A binder for this site on the type II-A CRISPR-associated protein Csn2 from Vagococcus faces a problem of mixed chemistry. Aromatic and aliphatic side chains lie among charged ones on a largely helical surface, and covering the first kind risks stripping water from the second. All structures and outcomes here are computed, and none rests on measurement.

Target sequence: MISMNLSILDAPIKINGVVYLVIKDQAYYAEIVKEMYRFDLATKLTLFDSKFKTLKESELLVITDILGFDINSSSIIKLIYSDLEAQLNIDVEAKTKVEYHINQITNLISQEVLEHDLSLTMDEITIQELFKSLGIKVQVNHESIFFKMMEIIEVYKYLTKKKCLIFVNVSSYLSTEELLSINEYIHLSQVDVLFLERHEMIGITNYILDDDFYFYKENVV

Starting minibinder, 88 residues: GVNIEKLNRKEAKAYIRYLLRKIAEKALAKIDNEEADSPLEKLKKERKRERLVRAAVEEAHEIFQALKSMNVEEIREKAREIEEELNQ

Backbone model:
Amino acid sequence: MISMNLSILDAPIKINGVVYLVIKDQAYYAEIVKEMYRFDLATKLTLFDSKFKTLKESELLVITDILGFDINSSSIIKLIYSDLEAQLNIDVEAKTKVEYHINQITNLISQEVLEHDLSLTMDEITIQELFKSLGIKVQVNHESIFFKMMEIIEVYKYLTKKKCLIFVNVSSYLSTEELLSINEYIHLSQVDVLFLERHEMIGITNYILDDDFYFYKENVV
Amino acid sequence: GVNIEKLNRKEAKAYIRYLLRKIAEKALAKIDNEEADSPLEKLKKERKRERLVRAAVEEAHEIFQALKSMNVEEIREKAREIEEELNQ
């Protein structure tokens, strides 16, 4: 569970599972989105865990541009490779076999290097360099924004350094049924996800910060 | 408890979503209760859990796409089928 403290509120907002936060005041919405984007610089907004530890910008995955977001960006791939290497390290038998085969390949290539007319040198390869050379990346489905969001949530579950996923201004692209499907995926995945939105969404529960800065939960029947 | 015959279209669809969640939670609880003594066994258990979550959500999404073309009585019949599955 993540809690969000806004300087204008007396109590934090609990992000337990999926929360749709609607900020109806345009200027305040823009300021909160800006602070989410540059979270280490935020003065009006803090996020903290159940142990009251304040989160850092590096612990947030903030999606302000769903169309431009690249799930295979260098920053995301680096985190995925760290997770995949940690997985390999747990599987000691597989790790030992991988290291053995790397040595065999290296020995064969080193024979060709030694026979070359130029004085060539060769560095040792790391596991993550091998992953990169193999082109290990997330297989993506770009059929719809809905599926892209599902893929982002799926990948997020493997990014252990990330503590909160925030989607900004995405609801206009999605039907009520798609939002409900995403909510179910978040629920069953046991992750905390915040949706920052400007306007209420029909057919889901909204947490409203209205034009008078009054905060309330609005359930849909 | 729920009287499916009195549910309107919106209420019946909401009940179907509730039932599908309960079926998924029941299956996930079985996985969560499996013994996993080593770090590798715990990892494999988590992978199994993740595959089930994806499958359950994709199945529910397909069901809801199919519901778009159904009248309220057909939706109620689908709800009864899913309720029977939950209670097995």
């Amino acid at each position: 569970m993540i809690s969000m403290n806004l300087s204008i509120l007396d109590a934090p907002i609990k992000i337990n599972g999926v929360v749709y936060l609607v900020i109806k005041d345009q200027a305040y919405y823009a300021e909160i989105v800006k602070e989410m984007y540059r979270f280490d610089l935020a003065t009006k907004l803090t996020l903290f865990d159940s142990k009251f530890k304040t989160l850092k910008e590096s612990e947030l995955l903030v999606i302000t541009d769903i169309l431009g977001f690249d799930i295979n960006s260098s920053s995301i791939i680096k985190l995925i490779y760290s997770d995949l290497e940690a997985q390999l390290n747990i599987d000691v038998e597989a790790k030992t076999k991988v290291e053995y085969h790397i040595n065999q390949i290296t020995n064969l290539i080193s024979q060709e290097v030694l026979e070359h007319d130029l004085s060539l040198t060769m560095d040792e390869i790391t596991i993550q360099e091998l992953f990169k050379s193999l082109g290990i990346k997330v297989q993506v489905n770009h059929e719809s924004i809905f599926f892209k969001m599902m893929e982002i949530i799926e990948v997020y579950k493997y990014l252990t350094k990330k503590k909160c996923l925030i989607f900004v201004n995405v609801s206009s692209y999605l039907s009520t049924e798609e939002l409900l499907s995403i909510n179910e995926y978040i629920h069953l995945s046991q992750v905390d996800v915040l949706f920052l939105e400007r306007h209420e969404m029909i057919g889901i529960t909204n947490y409203i910060l209205d034009d008078d800065f009054y905060f309330y939960k609005e359930n849909v029947v | 408890g729920v009287n499916i015959e009195k549910l309107n279209r919106k209420e019946a669809k909401a009940y179907i979503r509730y039932l599908l969640r309960k079926i998924a939670e029941k299956a996930l609880a079985k996985i969560d209760n499996e013994e996993a003594d080593s770090p590798l066994e715990k990892l494999k258990k988590e992978r199994k859990r993740e595959r089930l979550v994806r499958a359950a959500v994709e199945e529910a999404h397909e069901i809801f796409q199919a519901l778009k073309s159904m009248n309220v009585e057909e939706i109620r019949e689908k709800a009864r089928e899913i309720e029977e599955e939950l209670n097995q």

Two binder helices form the interface. On the first, Lys13 and Arg21 pair with target Glu177 and Glu184, while Ala24 and Leu28 rest on target Leu188. On the second, Glu50 and Arg54 pair with target Lys157 and Glu154, and Val53 and Val57 cover target Tyr185. Each variant mutates the reference, meaning the best binder so far, initially this design.

Consider Glu25→Gln with Val53→Trp. Relative to the reference, predicted affinity is greatly lowered. Glu25 originally hydrogen-bonds to target His187, and Val53 sits against target Tyr185 and Leu188. An indole may be too large there, but the variant cannot be placed reliably, so the cause stays uncertain.

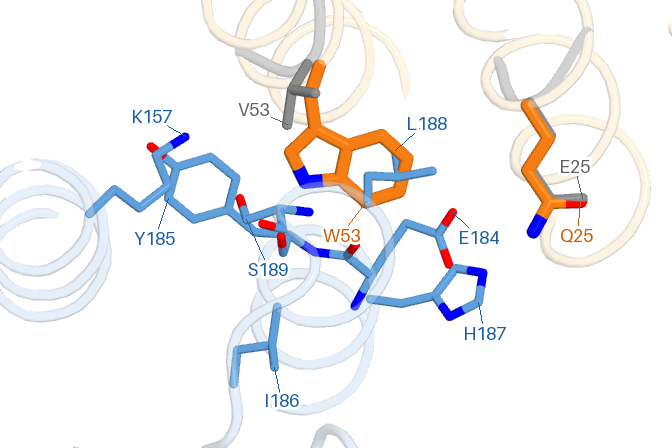
Val53→Trp and Glu25→Gln overlaid on the reference pose near target Tyr185, His187 and Leu188, with old side chains gray, new ones orange and target residues blue. Throughout, dashed lines are the polar contacts of just the one model drawn; some don't hold up in repeat predictions, and the text doesn't count them.

Once Val53→Ala and Ile75→Val are introduced, the design is predicted to bind more weakly. Alanine only grazes target Tyr185 and Leu188, while position 75, in the binder's third helix, has no lasting target contact either way. Lost nonpolar contact may contribute, as may binder Glu50 approaching the similarly charged target Glu154.

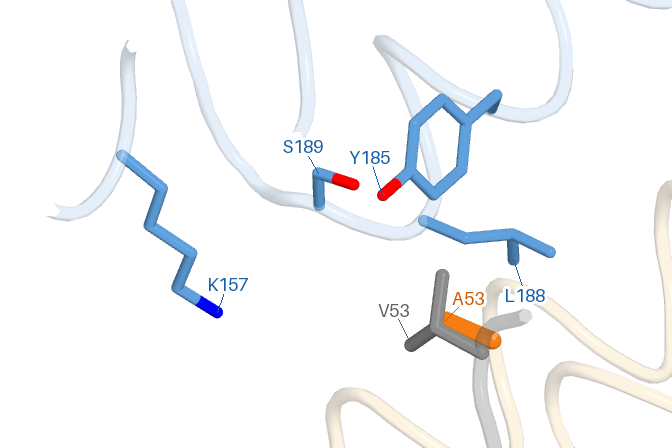
Val53→Ala beside target Tyr185 and Leu188.

The variant with Glu25→Asp and Leu40→Gln, modelled on the target, is seemingly a weaker binder. The shorter aspartate gives up the hydrogen bond to target His187. Glutamine stays against target Ile90 and bonds to its backbone, but lacks leucine's contact with target Asp91. Either loss could matter.

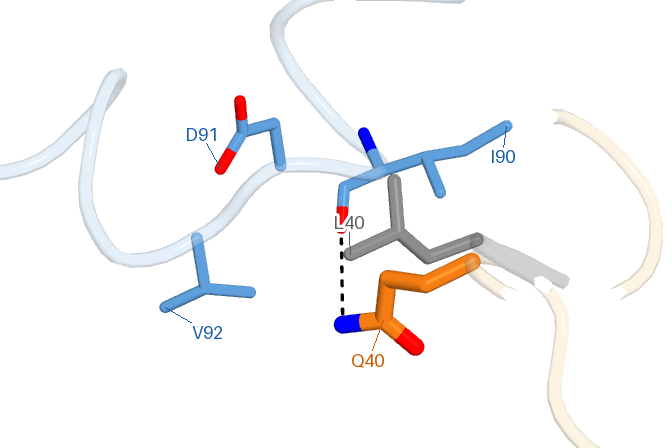
Leu40→Gln beside target Ile90 and Asp91.

From Lys10→Arg with Arg47→Lys, essentially no effect on affinity is expected. Both exchanges conserve positive charge and a hydrogen bond, from position 10 to the backbone of target Val221 and from position 47 to target Gln87. The starting design remains the reference.

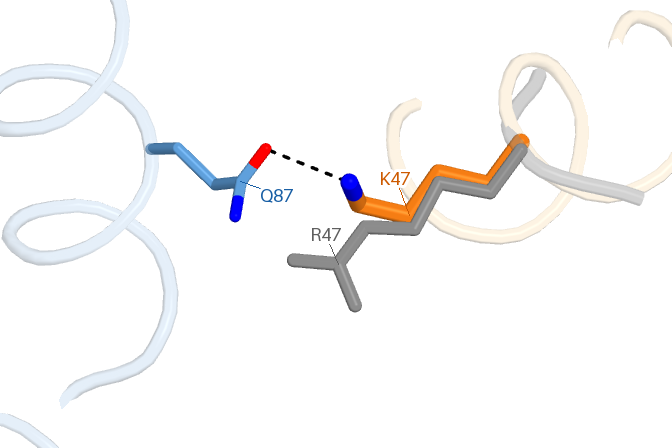
Arg47→Lys beside target Gln87.

Computation for Ala24→Asp with Phe64→Tyr gives much weaker binding. In the reference, Ala24 lies against target Leu188 and Phe64 just brushes target Glu177. The variant has no dependable pose, but a carboxylate pressed against leucine would plausibly lose water without gaining a partner.

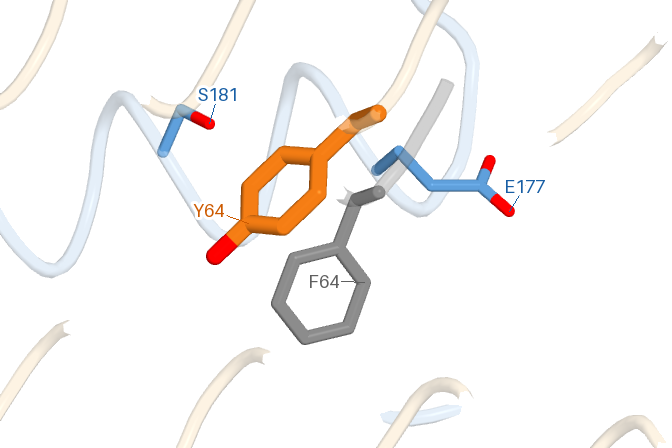
Phe64→Tyr near target Glu177 and Ser181.

Consider next Glu25→Met with Arg49→Glu. Predicted affinity falls steeply. The original side chains hydrogen-bond to target His187 and the backbone of target Leu188, respectively. Methionine is a poor hydrogen-bond partner and glutamate cannot donate as arginine does, though no trustworthy complex emerges to support this reading.

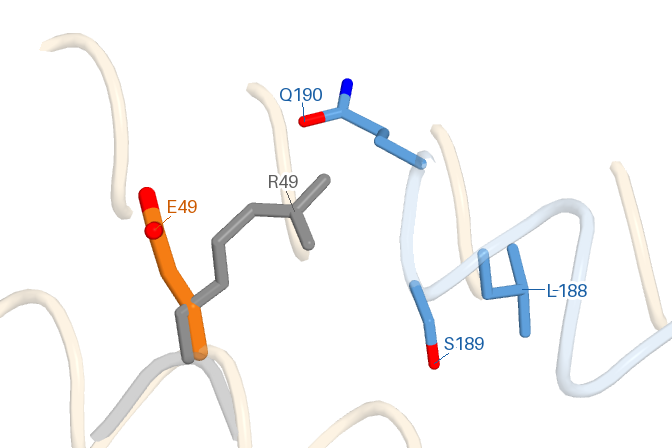
Arg49→Glu overlaid on the reference pose near target Leu188 and Gln190.

With Pro39→Ser, Leu40→Ala, Glu50→Leu and Phe64→Trp in place, the modelled binder becomes far weaker. Ser39 settles against target Ile90, which Ala40 now hardly reaches, and Trp64 leans on target Glu177. Leu50 contacts target Lys157 and Tyr158 but cannot keep the salt bridge to that lysine. The new packing apparently fails to repay the losses.

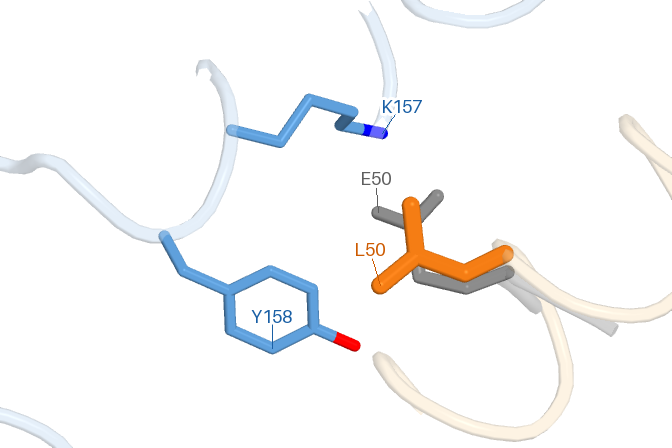
Glu50→Leu beside target Lys157 and Tyr158.

The variant with Lys10→Arg and Arg47→Ile appears in the model to be a much weaker binder. No reliable pose is found. Since Arg10 is tolerated alongside Lys47, suspicion falls on isoleucine, whose side chain cannot hydrogen-bond to target Gln87.

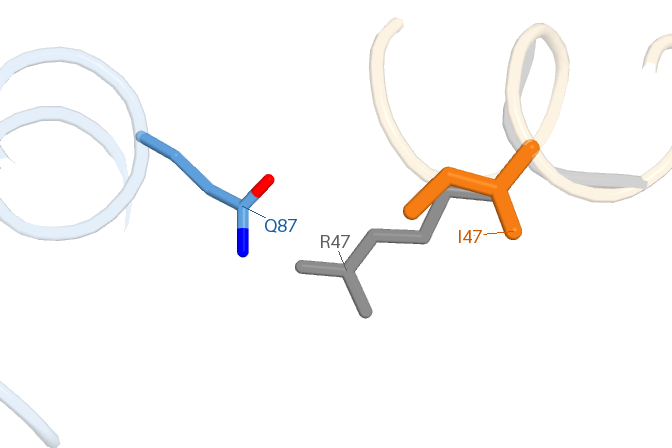
Arg47→Ile overlaid on the reference pose near target Gln87.

The expected effect of Arg21→Glu with Leu43→Phe on affinity is detrimental. Charge reversal removes the salt bridge to target Glu184 and the contact with target His187. The binder adopts another pose, in which position 43 leaves target Gln87 for target Phe147, Met150 and Glu151, perhaps because an aromatic ring suits that patch.

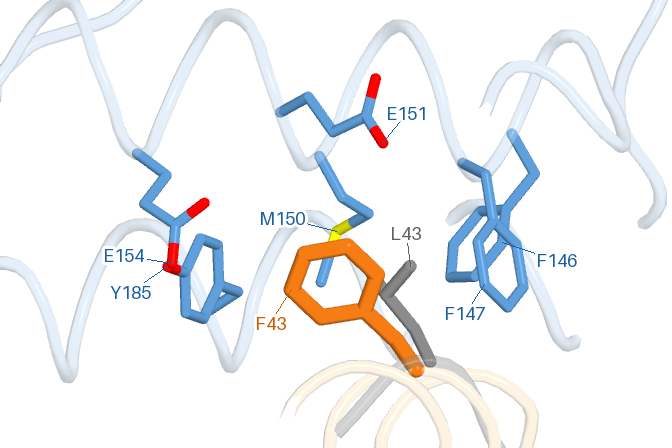
Leu43→Phe near target Phe147, Met150 and Glu151, with the reference binder overlaid on the new pose.

For Pro39→Ser, Glu50→Asp, Val53→Ala and Ala60→Ser together, tighter binding is computed. Asp50 keeps the salt bridge to target Lys157 and adds a hydrogen bond to target Tyr158. Ser39 skims target Ile90, Ala53 loosens contact with target Tyr185 and Leu188, and Ser60 finds no steady partner. The added bond is a plausible cause, though not isolated. This variant becomes the reference.

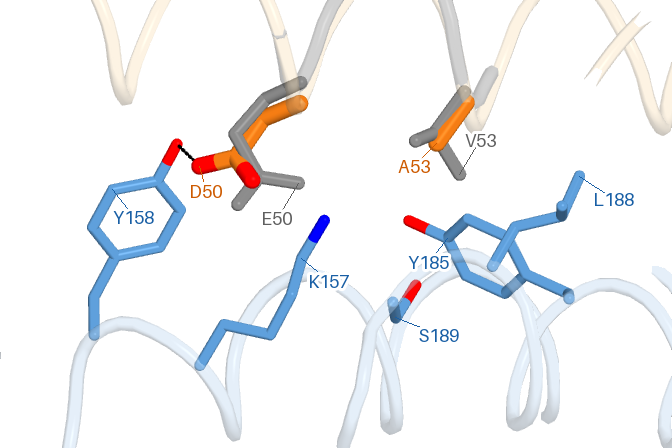
Glu50→Asp and Val53→Ala beside target Lys157, Tyr158, Tyr185 and Leu188.

Consider Leu28→Phe, Leu40→Met, Arg49→Gln and Ala53→Thr. Against the new reference, predicted affinity is sharply lowered. Met40 preserves leucine's contacts, and Thr53 restores packing against target Tyr185 and Leu188. However, Gln49 loses the backbone bond to target Leu188 and Phe28 scarcely meets that residue, while binder Ala24 and Glu25 release target Leu188 and His187. This loosened grip probably outweighs the gains.

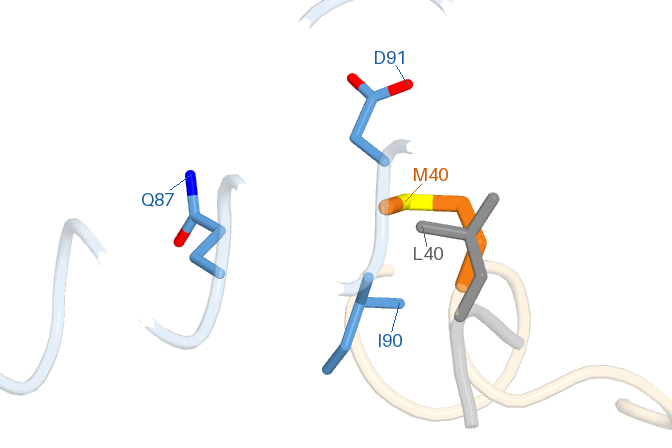
Leu40→Met beside target Gln87, Ile90 and Asp91.

Once Ser38→Gly and Lys68→Glu are introduced, the design is predicted to bind more tightly. Their own contacts do not explain this: loop position 38 has no steady partner before or after, and Glu68 brings a like charge near target Glu177. The benefit may be indirect, as binder His61 now lies against target Glu178 and Ser181 and regains a hydrogen bond to the latter. Both mutations join the reference.

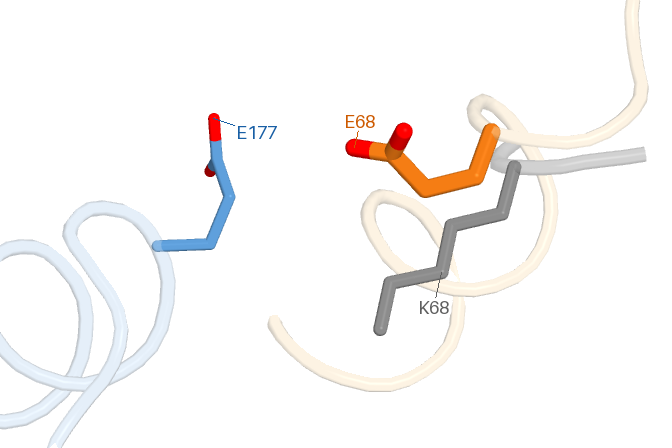
Lys68→Glu near target Glu177.

Modelled in complex, the variant with Arg21→Asn, Ala24→Gln, Leu43→Phe and Asp50→Glu is seemingly a far weaker binder. Positions 21 and 24 disengage, and position 50 leaves target Lys157 and Tyr158. Phe43 again meets target Phe147 and Met150 in an altered pose, suggesting that it encourages a competing arrangement, although both Phe43 variants also lack Arg21.

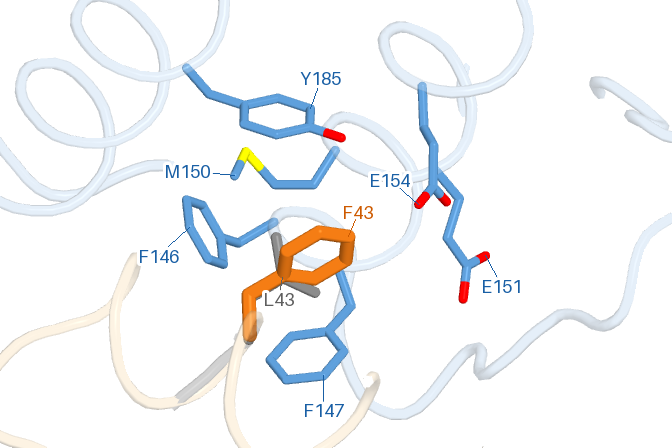
Leu43→Phe near target Phe147, Met150 and Tyr185, with the reference binder overlaid on the new pose.

The predicted effect of Leu43→Asn with Glu58→Gln on affinity is unfavorable. Asparagine makes only glancing contact with target Gln87, where leucine fits closely, possibly because it offers less nonpolar surface. Position 58 loses its faint touch on target Met150, and binder His61 no longer packs against target Ser181.

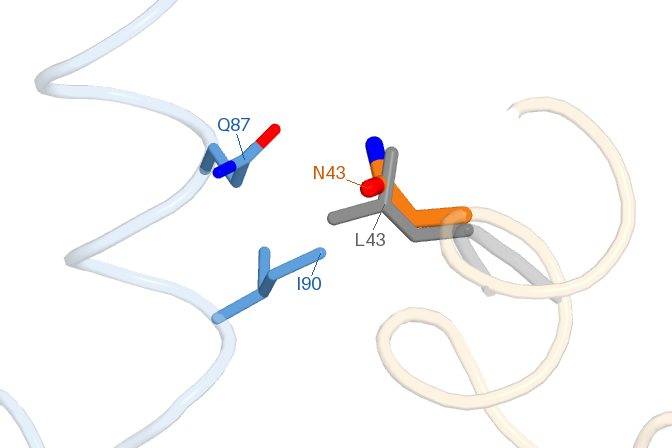
Leu43→Asn beside target Gln87 and Ile90.

Computed binding for Ser39→Pro, Asp50→Ala, Arg54→Trp and Val57→Ile is about unaltered. Proline keeps contact with target Ile90. The salt bridges to target Lys157 and Glu154 disappear, but Trp54 spreads across target Met150, Glu151, Glu154 and Tyr185, and Ile57 extends to target Leu188. Broader packing, with new hydrogen bonds from binder Arg17, may offset the lost pairs. The reference is retained.

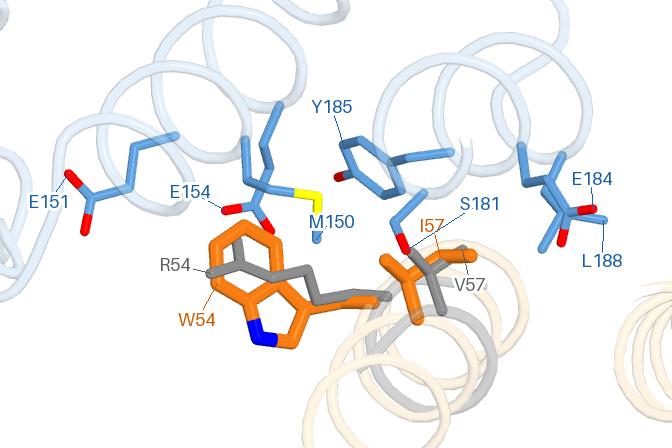
Val57→Ile and Arg54→Trp beside target Met150, Glu154, Tyr185 and Leu188.

The best design overall carries Ser38→Gly, Pro39→Ser, Glu50→Asp, Val53→Ala, Ala60→Ser and Lys68→Glu. It is predicted to bind far better than the start, through a confidently modelled interface.

Final sequence: GVNIEKLNRKEAKAYIRYLLRKIAEKALAKIDNEEADGSLEKLKKERKRDRLARAAVEESHEIFQALESMNVEEIREKAREIEEELNQ

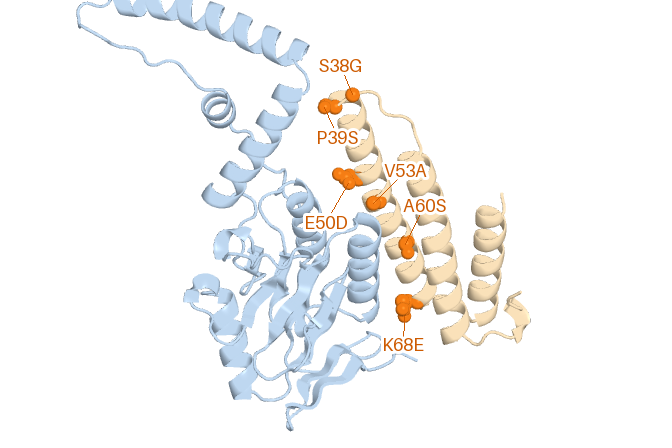
The final complex, with the target pale blue, the binder pale orange and mutated side chains as orange spheres.

The predictions favor a binder with nonpolar contacts bordered by matched polar groups. Ala24 and Leu28 cover target Leu188, a branched aliphatic residue at 57 covers target Met150 and Tyr185, and leucines at 40 and 43 meet target Ile90 and Gln87. Around them, Lys13, Arg17 and Arg21 answer target Glu177 and Glu184, while Glu25, Arg49 and His61 hydrogen-bond to target His187, Leu188 and Ser181. Asp50 and Arg54 suit target Lys157 and Glu154, though added packing may substitute, and position 47 accepts arginine or lysine. With the caution that no mutation is tested alone, the predictions disfavor bulk at binder position 53, larger polar residues at 24, phenylalanine or asparagine at 43, and replacement of Arg21, Glu25 or Arg49.